The target was a HicA family toxin from a type II toxin-antitoxin system of uncultured Fenollaria sp., possibly a single domain of the protein. Its site combined a helical face (R66, Y67, L68, D70, D71, E74, I75, G78), strand residues (V38, H41, H43, R51 to R54, D56) and the loop residue K65.

Target sequence: MSKKDKLIKKLRNQPNGMSPEEMEQILVYIGYEFRNQVGSHRHFVRIVNGRQHRFDLLMNKNPVKRYLVDDLLEIIEGE

Starting binder, a 113-residue nanobody: QVQLQESGGGLVQAGGSLRLSCAASGNTSGIYSMGWYRQAPGKEREFVAAISRGGSTDYADSVKGRFTISRDNAKNTVYLQMNSLKPEDTAVYYCASGTTGYWGQGTQVTVSS

A model of the two together, with the target as the first chain:
């Protein structure tokens, strides 16, 4: 099982236990690129069908707040 | 293109209540969670509350127990019920979608002592 697959499995099975670093790794694996950071917020972007999709990740909360985990799960499921 | 429009701000006495609304329009297919941020003069914009499409909620510690976020997915609208308002809640309140990068224009909430 790849590192990507293990992290996505953790995201699904342990949504309340995700670190900011783990979330960032998943974002990169699914095609997001780091764009900039403002304070503790890292901003990620990917292009899907010519449209910009963003993700704002707060790096100073561990575990990551559940609404962000839910957003990432829904993005992955919509692929 | 997404537009976010806040409404429901105003002047209220301490201890009072307000309900903010944020309606999303345009190409809303990329909207997942929605939330509220606020900015008082001379301060940084701060997180207030967020709600995922599935209904998971998060709150800043300063508003927990006083504010309630909810959403109506059919209307692409998020609500912030603000109870037991304090003068320190005075700010411009912004609706935001972090997965699209769009923000509303803001609505002023002023809480008088």
């Amino acid at each position: 099982m790849s590192k990507k697959d293990k992290l996505i499995k953790k995201l699904r099975n342990q949504p309340n236990g995700m670190s900011p670093e783990e979330m960032e790794q998943i974002l990169v694996y699914i095609g997001y690129e780091f764009r900039n950071q403002v304070g503790s917020h890292r901003h990620f972007v990917r292009i899907v069908n010519g449209r910009q999709h963003r993700f704002d990740l707060l790096m100073n909360k561990n575990p990551v707040k559940r609404y962000l985990v839910d957003d990432l799960l829904e993005i992955i499921e919509g692929e | 293109q997404v537009q976010l429009q806040e409404s429901g701000g105003g002047l209220v006495q301490a201890g009072g209540s307000l309900r903010l609304s944020c309606a999303a329009s345009g190409n809303t297919s990329g909207i997942y969670s929605m939330g509220w941020y606020r900015q008082a003069p001379g301060k940084e914009r701060e997180f207030v509350a967020a709600i995922s499409r599935g209904g998971s909620t998060d709150y800043a510690d300063s508003v927990k127990g006083r504010f309630t976020i909810s959403r109506d997915n059919a209307k692409n609208t998020v609500y912030l019920q603000m109870n037991s308002l304090k003068p320190e809640d005075t700010a411009v309140y912004y609706c935001a979608s972090g997965t699209t990068g769009y923000w509303g224009q803001g609505t002023q909430v002023t809480v008088s002592s």

Numbering ran sequentially along each chain, without an antibody scheme. All structures were modelled, and every statement about binding came from a calculation rather than an experiment.

Initially, the binder's Y32 and S33 in CDR1 met the target helix around D71. In CDR2, A50, S52 and D58 joined framework F47 against the target's Y67, while R53 formed a salt bridge with target E74. CDR3 paired with the backbone of target R54. Each step was compared with the baseline, the best design up to then.

Step 1 changed S to D at position 56 in CDR2, where the serine hydrogen-bonded to the target's D70. Predicted binding was reduced, and the baseline stayed. The variant could not be placed reliably, but a carboxylate facing D70 would plausibly be repelled.

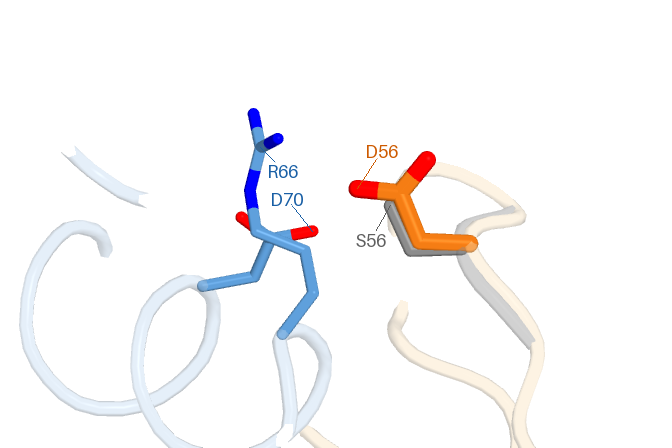
S to D at position 56, laid onto the earlier pose near target R66 and D70, with the old side chain gray, the new one orange and target residues blue. Each close-up shows one of several predicted models, with close polar atoms joined by dashes; the text follows the consensus of the predictions, so the two can differ.

Step 2 changed Y to L at position 102, a CDR3 residue with no consistent target contact. Predicted affinity rose sharply, making this the baseline. The leucine made no lasting contact either, although the binder's S33 gained a hydrogen bond to the backbone of target Y67. The effect was probably indirect, perhaps through the shape of CDR3.

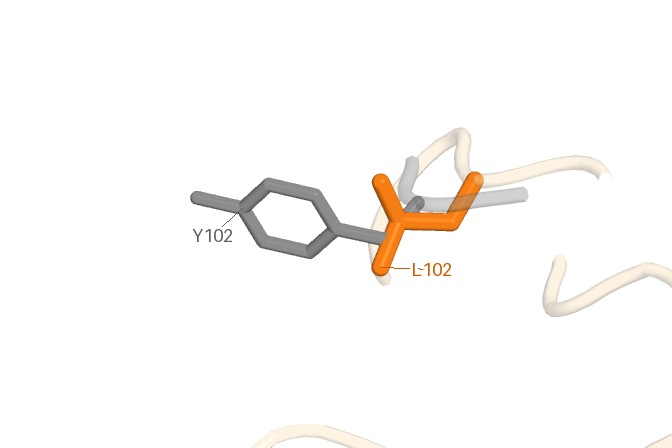
Y to L at position 102, with no target residue near enough to draw.

Step 3 changed S to Q at position 33 in CDR1. The serine lay against target Y67 and hydrogen-bonded to its backbone and to D71. The variant badly underperformed in silico and was dropped. No dependable complex emerged; the longer side chain may not have fitted this particular arrangement of the loops.

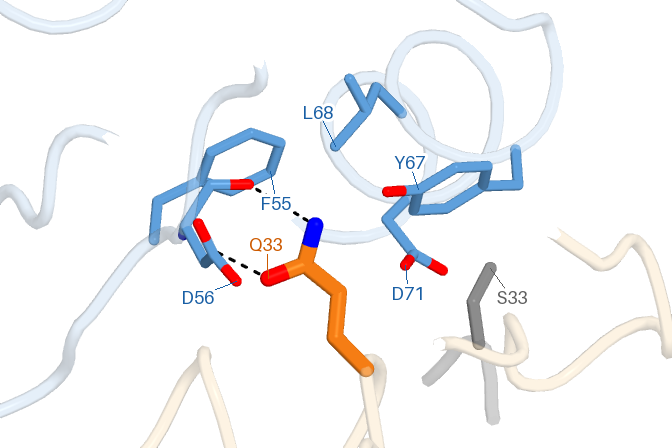
S to Q at position 33, near target Y67, L68 and D71.

Step 4 changed D to G at position 58 in CDR2, where the aspartate rested on target K65 and Y67. Computed binding went up, and the mutation was kept. Glycine only grazed those residues, but the binder's Y59 backbone now hydrogen-bonded to K65 and its S56 met target R66, while its S52 let go of D70. Removing the side chain possibly let this stretch settle closer.

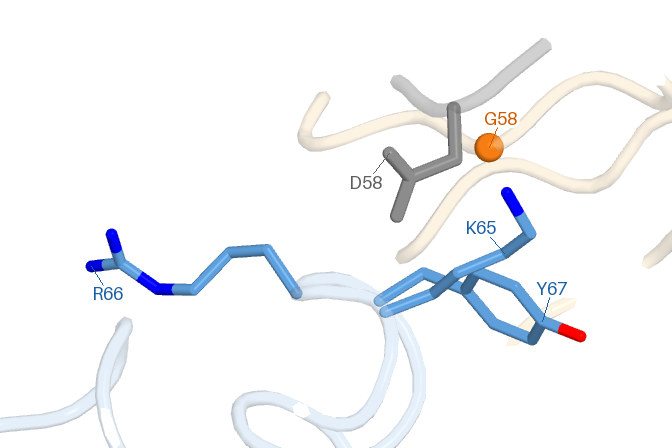
D to G at position 58, beside target K65, R66 and Y67.

Step 5 changed S to H at position 52, a CDR2 serine touching target Y67. Predicted binding was essentially unchanged, so the baseline held. Histidine retained that contact, reached target D70 and D71, and hydrogen-bonded to E74. Burying more polar atoms may have cost as much as the added contacts returned.

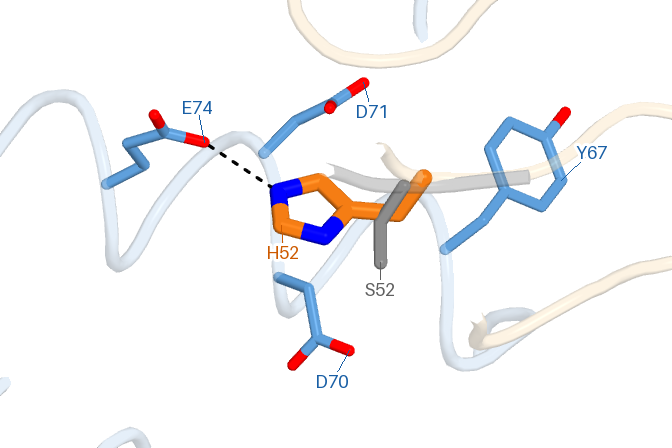
S to H at position 52, among target Y67, D70, D71 and E74.

Step 6 changed S to N at position 56, where the serine contacted target R66 and hydrogen-bonded to D70. Predicted affinity fell, and serine stayed. Asparagine preserved both interactions and the binder's S52 regained D70, but its S33 lost the bond to the target's Y67 backbone. That loss may have outweighed the gains in this background.

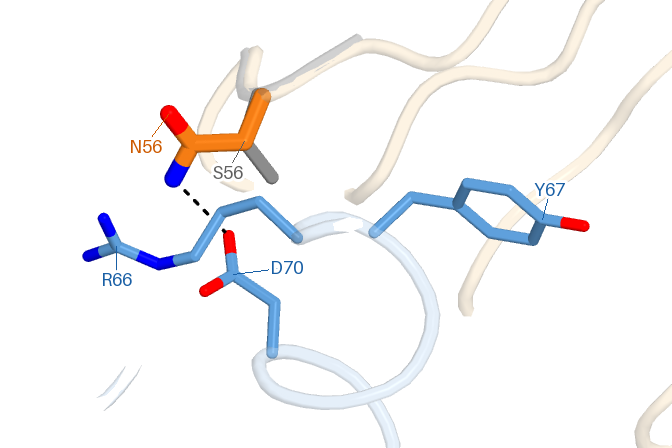
S to N at position 56, near target R66, Y67 and D70.

Step 7 changed G to F at position 98 in CDR3, whose backbone hydrogen-bonded to that of target D56. The variant was expected to be a much weaker binder and was set aside. The bond disappeared, and phenylalanine only brushed target R54. Despite some gains along the helix, binder S33, Y37 and F47 lost packing against target Y67, H41 and K65, respectively. The ring probably prevented CDR3 from lying close to the strand.

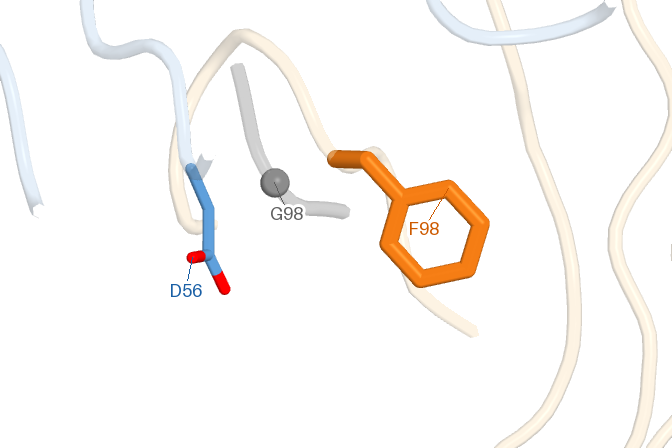
G to F at position 98, next to target D56.

Step 8 changed Y to V at position 32 in CDR1, where the ring covered target D71, E74 and I75. Computed binding dropped steeply, and tyrosine was retained. The modelled placement was uncertain, but valine was likely too short to span that stretch of helix.

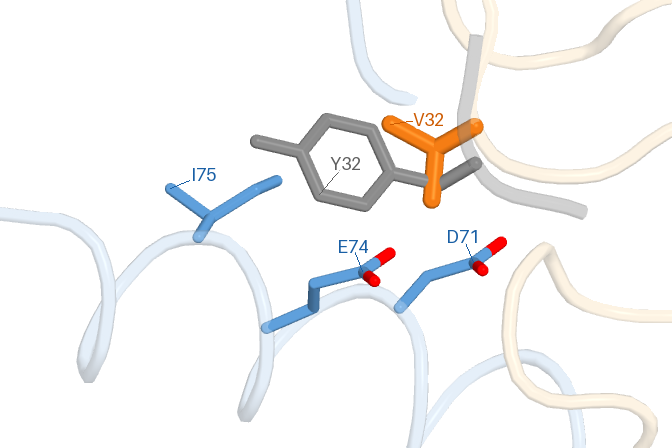
Y to V at position 32, facing target D71, E74 and I75.

Step 9 changed T to W at position 100, a CDR3 residue in marginal contact with target R54. Predicted binding was greatly reduced, leaving the baseline in place. With no trustworthy structure to inspect, crowding of the loop by the indole remained only a guess.

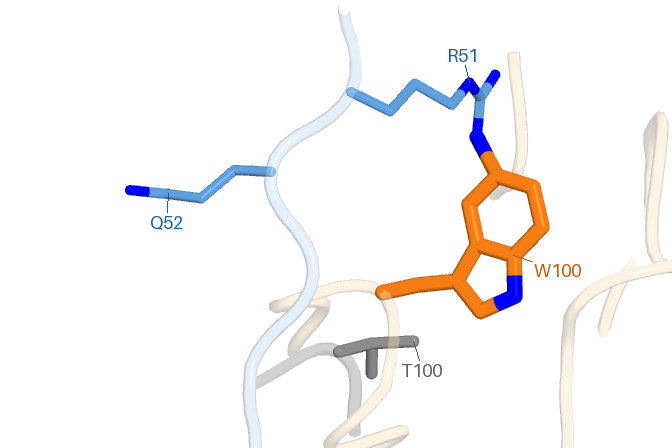
T to W at position 100, near target R51 and Q52.

Step 10 changed S to K at position 52, again replacing the serine against target Y67. Predicted affinity fell heavily, and lysine was rejected. No convincing binding mode was found. Since histidine had been tolerated, size alone seemed an insufficient explanation; a flexible, charged chain may have been costly to bury, even near target acids.

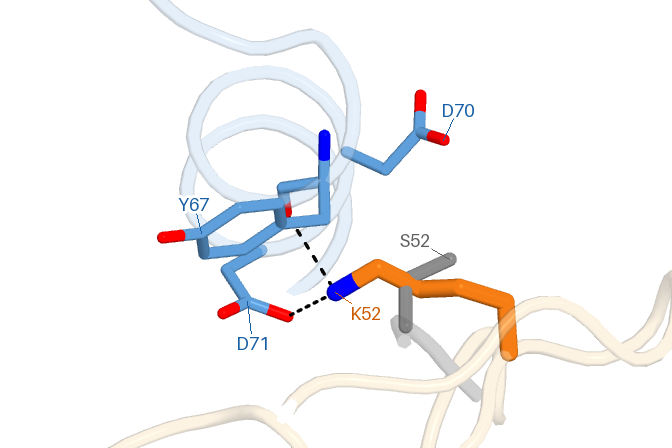
S to K at position 52, near target Y67, D70 and D71.

Step 11 changed T to W at position 99 in CDR3, which shared a backbone hydrogen bond with target R54. This variant underperformed by a wide margin in silico and was discarded. Its position on the target was unresolved. A bulky ring probably left too little room for the backbones to pair.

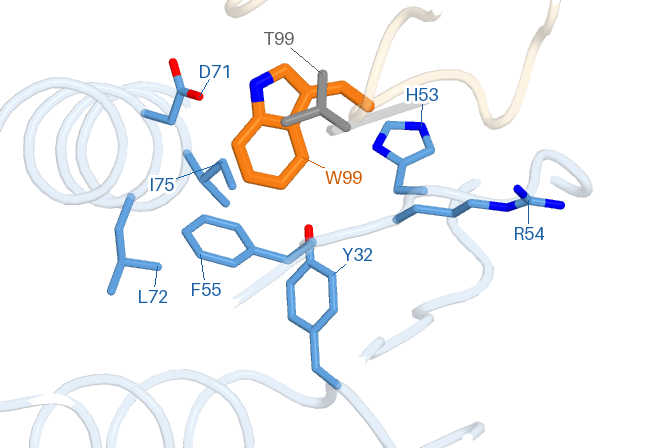
T to W at position 99, near target H53, R54, F55 and I75.

Step 12 combined S to Q at position 33, G to R at position 54 and T to S at position 99. Beforehand, binder S33 bonded to target Y67 and D71, G54 in CDR2 skimmed target E74, and T99 paired with target R54. The combination outperformed the baseline in silico and replaced it.

The binder shifted. Its Q33 kept the bond to the Y67 backbone and leaned on Y67 and D71, while its S99 backbone bonded to target H53. The binder's new R54 touched target L73 and formed salt bridges with D70 and E74, despite the like charge of target R66 nearby. Framework Y37 also gained a hydrogen bond to target D56. The shift may have accommodated the glutamine that fared poorly alone, but no single mutation could be credited.

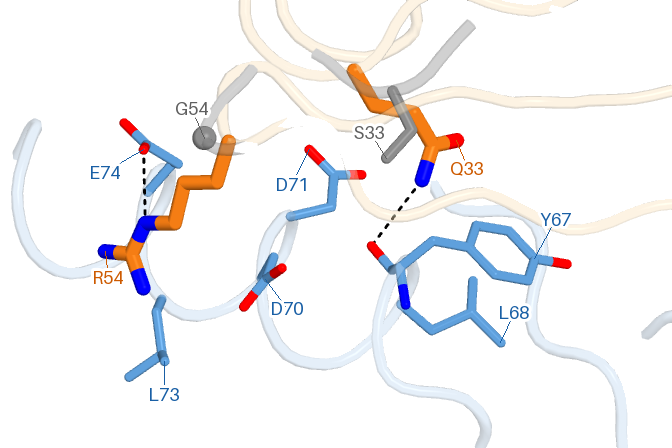
S to Q at position 33 and G to R at position 54, near target Y67, D70, D71, L73 and E74.

Step 13 changed G to R at position 101 in CDR3, whose backbone hydrogen-bonded to target R54. Computed binding went far down, and glycine stayed. The complex could not be modelled with confidence. Arginine may have been too bulky here, or repelled by the target's R51 and R54.

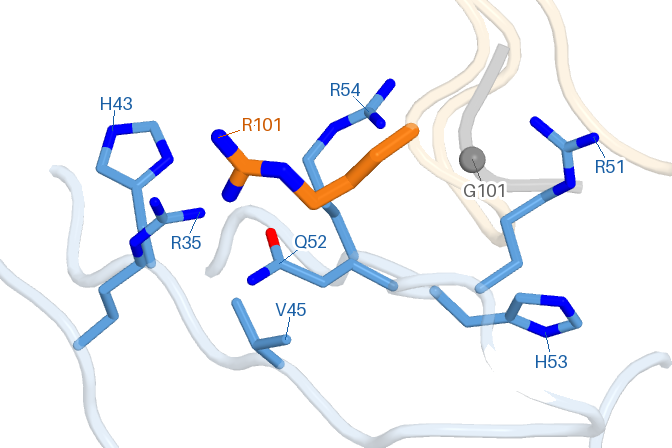
G to R at position 101, laid onto the earlier pose near target R51, H53 and R54.

Step 14 changed R to K at position 53, the CDR2 residue salt-bridged to target E74. A much weaker binder was expected, so arginine remained. Although the charge was conserved, no reliable arrangement was obtained, suggesting that arginine's reach and broad hydrogen-bonding head mattered.

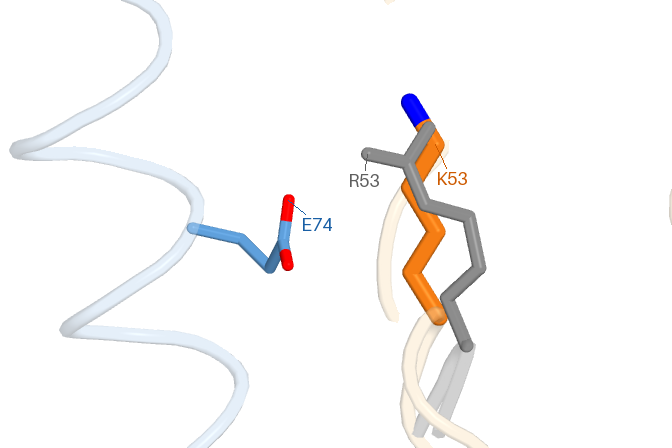
R to K at position 53, opposite target E74.

Step 15 combined Q to S at position 33, S to N at position 56 and T to S at position 100. In the baseline, Q33 engaged target Y67 and D71, S56 met R66, Y67 and D70, and T100 lightly touched R51 to H53. Predicted binding was strongly reduced, and the set was abandoned.

The binder moved again. Its S33 hydrogen-bonded to Y67 and D71, N56 held R66 and D70, and S100 had no stable contact. Binder Y37, F47 and R54 lost their links to target D56, H41 and D70, respectively. Those losses may have explained the decline, though it could not be assigned to one mutation.

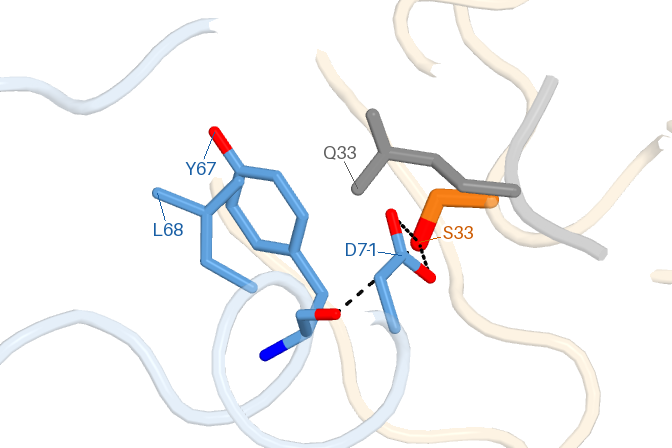
Q to S at position 33, beside target Y67, L68 and D71.

Step 16 changed L to I at position 102, whose backbone now hydrogen-bonded to target R54. Predicted affinity fell a long way, and leucine was kept. The variant gave no credible placement. Branching next to the backbone might have distorted CDR3, but the contacts did not settle this.

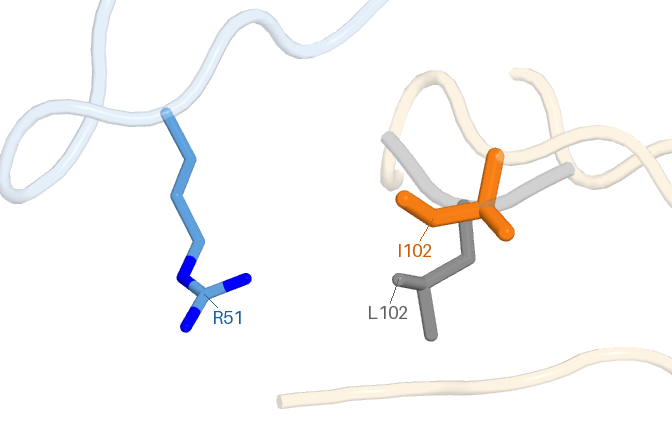
L to I at position 102, near target R51.

Step 17 changed S to N at position 56 alone, where the serine contacted target R66 and Y67 and hydrogen-bonded to D70. Predicted binding was improved, and the variant became the baseline. Asparagine kept those interactions, and binder S52 gained packing on Y67, while binder R54 lost its salt bridges to D70 and E74. These contacts did not clearly explain the gain, but the contrast with step 6 suggested that the mutation depended on its background.

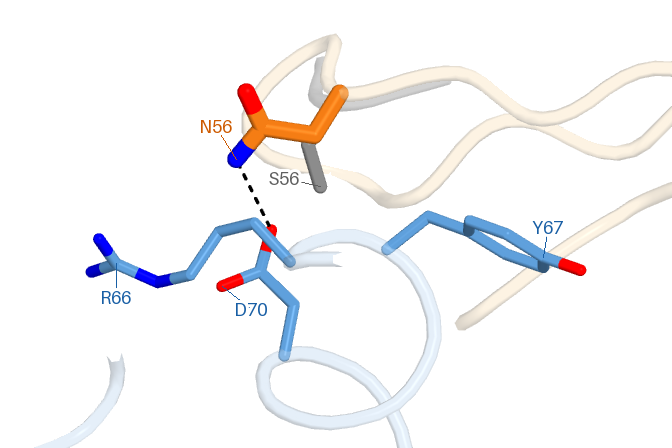
S to N at position 56, against target R66, Y67 and D70.

That design was the best overall, with a confidently modelled interface and far stronger predicted binding than the start. It carried the new residues Q33, R54, N56, G58, S99 and L102.

Final sequence: QVQLQESGGGLVQAGGSLRLSCAASGNTSGIYQMGWYRQAPGKEREFVAAISRRGNTGYADSVKGRFTISRDNAKNTVYLQMNSLKPEDTAVYYCASGSTGLWGQGTQVTVSS

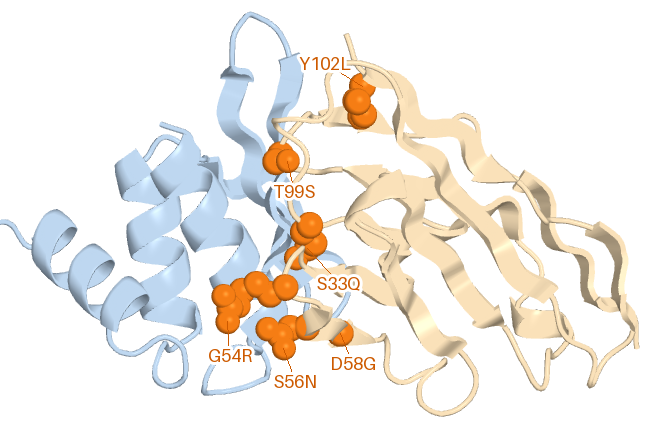
The whole final complex, with the target pale blue, the binder pale orange and side chains differing from the start as orange spheres.

On the target's helix, the predictions favored enclosing Y67 with binder Q33, F47, A50, S52 and N56. They favored an aromatic ring at binder position 32 over target E74 and I75, arginine at 53 to pair with E74, and neutral hydrogen-bonding side chains at 52 and 56 facing D70. Glycine was preferred to aspartate at 58. Q33 and N56 appeared only in improved designs that also held binder R54 and S99, so they were best treated as context-dependent.

Along the target's strands, the predictions favored CDR3 backbone bonds to H53 and R54, with small residues at binder positions 98 to 101 and leucine at 102. Framework Y37, F47 and W103 added contacts to target D56, H41 and R54. The changes to avoid were bulky residues at 98 to 101, an acid at 56, lysine at 52 or 53, valine at 32 and isoleucine at 102.